Mutating an antibody Fv against calhepatin

Our starting design was an antibody Fv, modelled with both of its chains resting against calhepatin from the lungfish Lepidosiren paradoxus.

Target sequence: SADEQKLRERFEALDKDKSGTLSVDELYEGVHAVHPKVSRNDIVKIIEKVDTNKDGQVSWQEFIEAFKRLADLKL

Starting design: VH: EVQLVESGAEVVKPGASVKMSCKASGYTFTDFNIHWIKQTPGQGLEWIGAIYPKDGTTSYTQKFKVKATLTSDKSSSTAYMQLSSLTSEDSAVYFCARDYGNKGGFIAYWGQGTSVTVSS VL: DIVMTQSPASLTVSLGQRATISCRASKSVKDGNDYLLHWYQQRPGQPPKLLIYLASELRSGVPARFNGSGSGTDFTLNIHPVEEEDAATYYCQHEENNLYTFGSGTKLEIK

Numbering runs sequentially along each chain; antibody residues are marked heavy-chain or light-chain, and the rest belong to the target. At the outset, heavy-chain Y100 lay on a hydrophobic patch formed by V24, V44 and I47, while other heavy-chain aromatics covered the loop from K54 to G56. The light chain followed a polar helical face through N41, K45 and E48. Every structure and every change in binding here was computed, and none was measured. Each variant was built on the best design so far, which we will call the template.

We began with light-chain L54F, in CDR-L2, and predicted affinity rose. The leucine had rested against N41 and K45; the phenylalanine kept both and also reached V44. The larger ring probably buried more of the hydrophobic patch. This variant became the template.

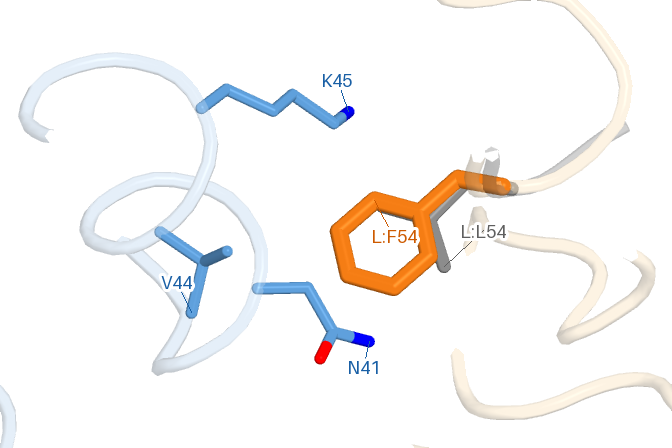
Light-chain L54F is shown with the old side chain gray, the new one orange, and target residues N41, V44 and K45 blue. Each close-up shows one of several predicted models, with close polar atoms joined by dashes; the discussion ignores those that don't recur across predictions.

Light-chain E57S, in the same loop, was predicted to stabilize the complex. The glutamate had formed salt bridges with K45 and K49. Serine gave these up but stayed against K45 and hydrogen-bonded to N41, while the heavy chain picked up contacts with V24, D55 and Q57. A small polar group may have let the whole Fv settle better. We carried this mutation forward too.

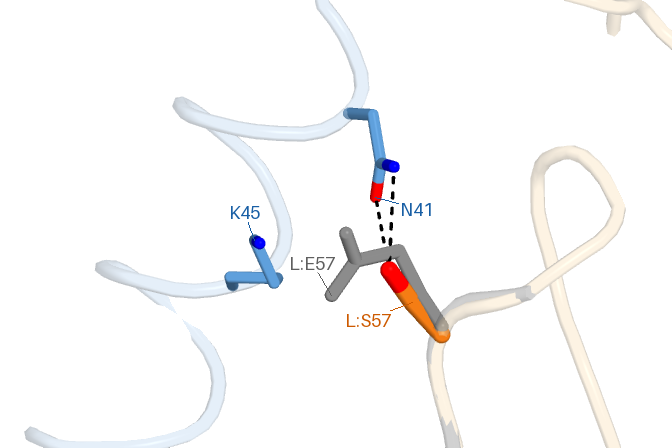
Light-chain E57S appears beside target N41 and K45, with the old binder laid onto the new pose.

With heavy-chain R98N, in CDR-H3, the modelled interaction got much weaker. Arginine had hydrogen-bonded to the backbone of D55, and asparagine, presumably too short, found no steady partner. Hydrogen bonds from CDR-H1 to Q57 disappeared as well, and the variant was dropped.

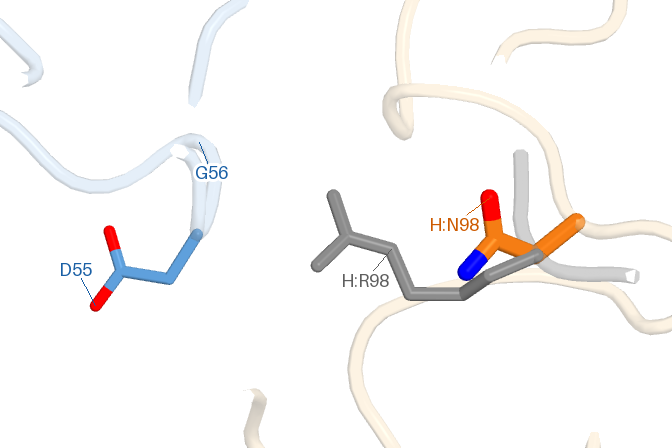
Heavy-chain R98N is shown near target D55 and G56.

Next came heavy-chain Y109D with light-chain S56K and R59N, a variant predicted to bind far worse. The tyrosine, at the end of CDR-H3, had lain against K54 and D55 and hydrogen-bonded to that loop's backbone; aspartate did neither. In CDR-L2, the new lysine made no lasting contact, and the asparagine only grazed E48, where arginine had formed a salt bridge. We could not apportion the damage among the three.

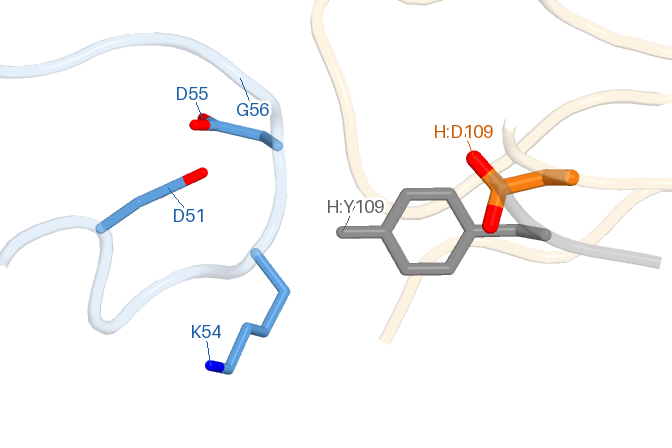
Heavy-chain Y109D is shown with target D51, K54, D55 and G56.

Heavy-chain T28G, in CDR-H1, left predicted affinity about where it was. The threonine's backbone hydrogen bond to Q57 dwindled to a marginal contact, which suggested that this bond contributed little. We kept the existing template.

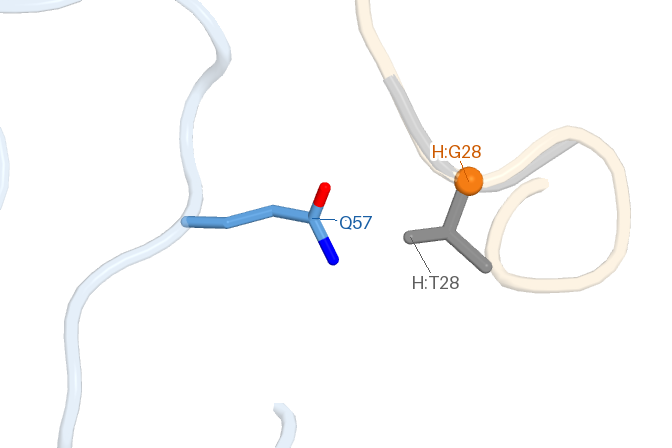
Heavy-chain T28G appears next to target Q57.

Combining heavy-chain T28D and K103L with light-chain S57E was predicted to destabilize the complex severely. In CDR-H3, leucine removed a positive charge from beside R40 and touched V24, but lacked the lysine's backbone hydrogen bond to D25. The aspartate let go of Q57, and the glutamate, reversing our earlier mutation, lost the bond to N41. Any relief of charge repulsion was apparently outweighed.

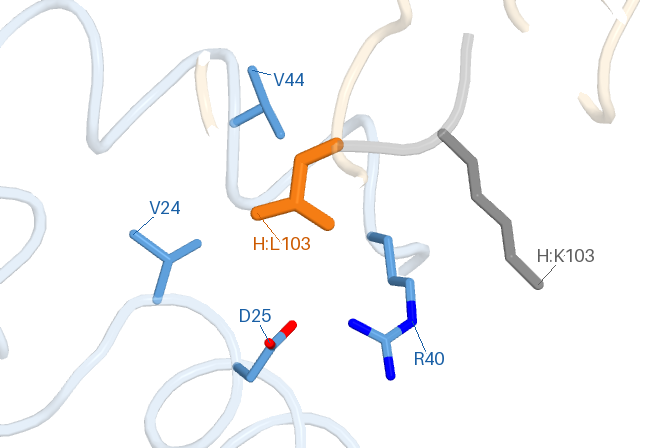
Heavy-chain K103L is shown among target V24, D25, R40 and V44, with the old binder laid onto the new pose.

After heavy-chain N102R, in CDR-H3, the modelled interaction was essentially unchanged. The asparagine's contact with V24 gave way to a hydrogen bond from the arginine's backbone to D25. It looked like an even trade, and the template stayed.

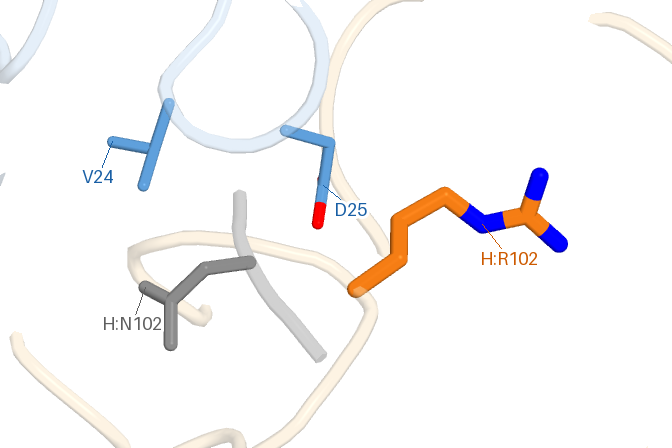
Heavy-chain N102R is shown beside target V24 and D25.

Heavy-chain Y100D and Y109S arrived together with light-chain R59V, and predicted affinity fell sharply. In the template, the two tyrosines had covered the hydrophobic patch and the K54 loop, and the arginine had paired with E48. The variant could not be placed reliably on the target, so we had no new contacts to read. Plausibly, too many anchors had gone at once.

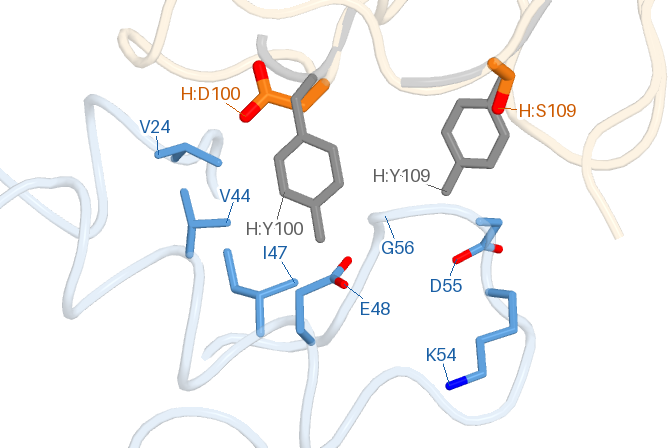
Heavy-chain Y100D and Y109S are laid onto the earlier design's pose, near target V24, V44, I47, E48 and K54 to G56.

Light-chain N33L, in CDR-L1, was predicted to bind much worse. Asparagine had hydrogen-bonded to the backbone of K37, which a leucine side chain cannot do. The leucine made no steady contact, and the pose shifted, rearranging heavy-chain contacts around K54 to Q57. That polar contact may have helped orient the whole Fv.

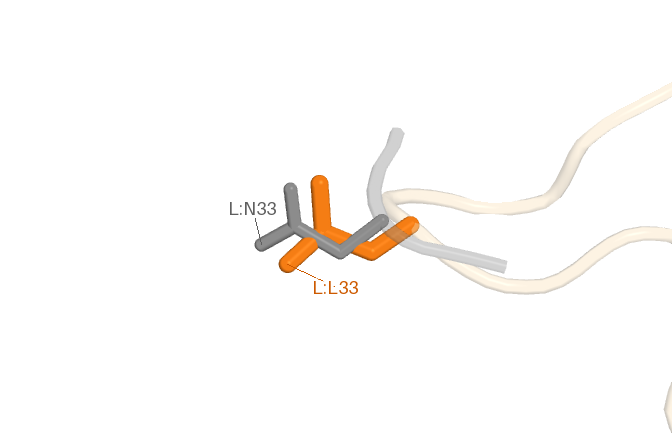
Light-chain N33L is shown with the old binder laid onto the new pose and no target residue near enough to draw.

Back in CDR-L2, light-chain S57Q made the modelled interaction far weaker. Glutamine still touched K45 but lost serine's hydrogen bond to N41, and heavy-chain contacts with V24, D55 and G56 slipped. Since glutamate had also done worse than serine here, length seemed a likelier problem than charge.

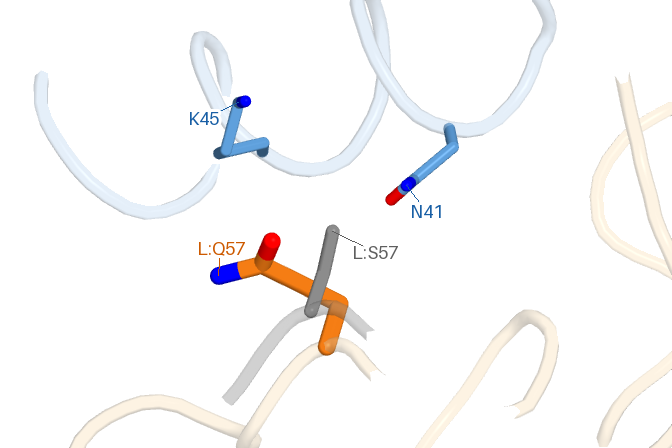
Light-chain S57Q appears with target N41 and K45.

For heavy-chain Y100K with light-chain R59F and S60R, predicted affinity fell. The lysine and the new arginine each formed a salt bridge with E48, while the phenylalanine lost the existing one. Of the tyrosine's hydrophobic partners, lysine kept V44 but left V24 and I47. The added ion pairs apparently did not repay these losses.

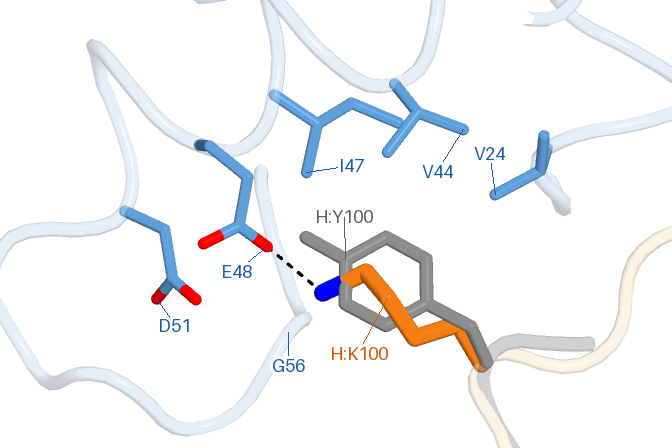
Heavy-chain Y100K is shown with target V24, V44, I47 and E48.

Heavy-chain Y52I, N102R and K103V together were predicted to bind better. The lysine had sat against the like-charged R40; valine instead nestled among Y28, R40, I43 and V44 and hydrogen-bonded to R40 through its backbone. The arginine left the asparagine's place on V24 to lie along D25 and Y28, its backbone bonding to D25 and R40. Heavy-chain position 52, in CDR-H2, had no steady contact before or after. Because the arginine alone had changed little, the gain probably needed at least one of its companions. All three entered the template.

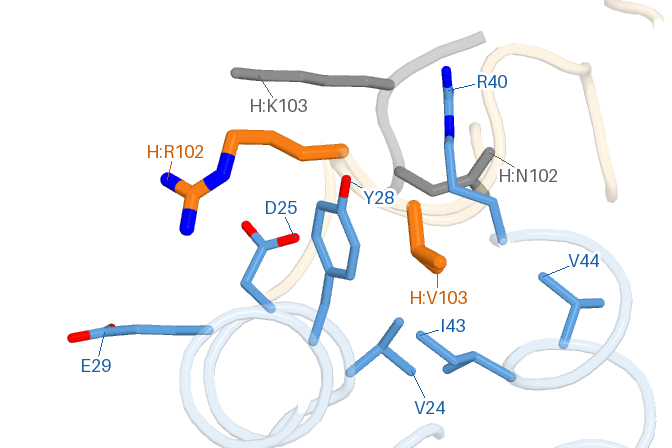
Heavy-chain K103V and N102R are shown among target D25, Y28, R40, I43 and V44, with the old binder laid onto the new pose.

On that template, heavy-chain R102S with light-chain D31F and L36Y was predicted to destabilize the complex greatly. Serine hydrogen-bonded to D25 but lost the arginine's contacts with Y28 and R40. In CDR-L1, phenylalanine forfeited the aspartate's salt bridge to R40, although tyrosine gained a hydrogen bond to that residue, which leucine had only brushed. A looser hold around Y28 and R40 was one plausible explanation.

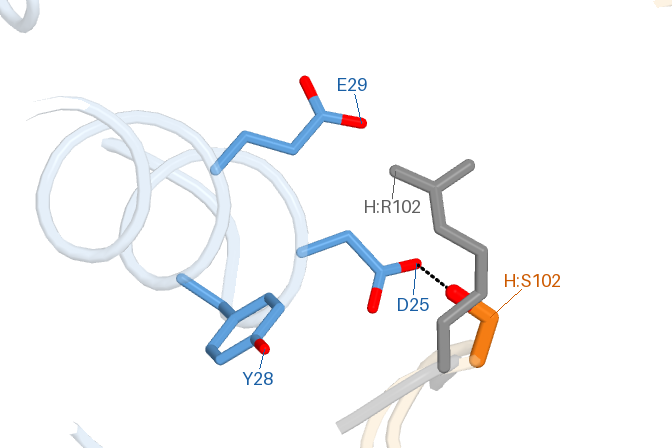
Heavy-chain R102S appears beside target D25, Y28 and E29.

When heavy-chain Y27K and G104Y were joined by light-chain Y53S, the modelled interaction got weaker. The new CDR-H3 tyrosine reached V24, Y28, R40 and V44, where glycine had made hardly any contact, but heavy-chain Y100 lost I47 and its hydrogen bond to E48, perhaps through crowding. The other two mutations removed rings that had rested on the target, from CDR-H1 on D55 and from the light-chain framework on V44 and K45.

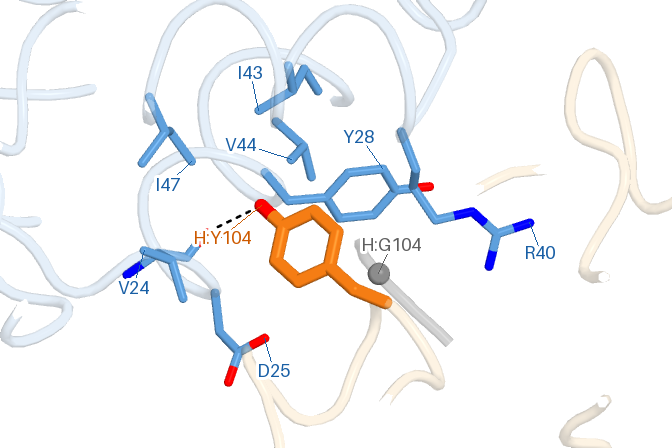
Heavy-chain G104Y is shown among target V24, Y28, R40, V44 and I47.

Heavy-chain Y100R lowered predicted affinity. Arginine made salt bridges with E48 and D51 but abandoned the tyrosine's packing against V24, V44 and I47, and light-chain R59 lost its own bridge to E48. Consistent with the lysine and aspartate variants, this suggested that covering the patch mattered more here than adding charge.

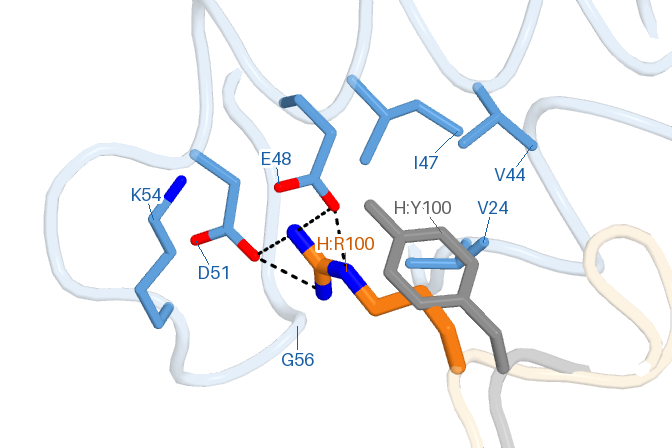
Heavy-chain Y100R is shown with target V24, V44, I47, E48 and D51.

The best design therefore carried light-chain L54F and E57S with heavy-chain Y52I, N102R and K103V. It was predicted to bind far better than the start, with a confidently modelled interface.

Final design: VH: EVQLVESGAEVVKPGASVKMSCKASGYTFTDFNIHWIKQTPGQGLEWIGAIIPKDGTTSYTQKFKVKATLTSDKSSSTAYMQLSSLTSEDSAVYFCARDYGRVGGFIAYWGQGTSVTVSS VL: DIVMTQSPASLTVSLGQRATISCRASKSVKDGNDYLLHWYQQRPGQPPKLLIYFASSLRSGVPARFNGSGSGTDFTLNIHPVEEEDAATYYCQHEENNLYTFGSGTKLEIK

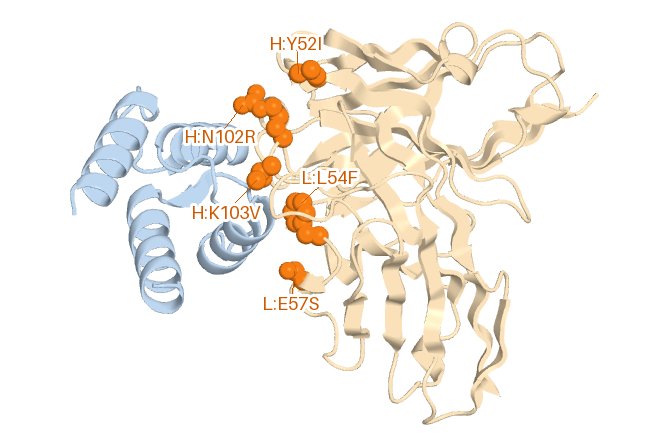
The final complex is shown with the target pale blue, the binder pale orange, and side chains that differ from the start as orange spheres.

So what did calhepatin want from a binder? The predictions favored hydrophobic cover centred on V44: tyrosine at heavy-chain 100, phenylalanine at light-chain 54 and, on evidence from combined mutations, tyrosine at light-chain 53 and valine at heavy-chain 103 beside arginine at 102. Around that core they favored well-fitted polar groups, with a small serine at light-chain 57 for N41, asparagine at light-chain 33 for the K37 backbone, and arginine retained at heavy-chain 98. Less directly, they supported keeping heavy-chain Y109 and the charge pairs from light-chain D31 to R40 and light-chain R59 to E48. They disfavored lengthening light-chain 57, replacing a backbone-bonding side chain with a greasy one, and trading the central aromatic ring for a charge, even one that made new salt bridges.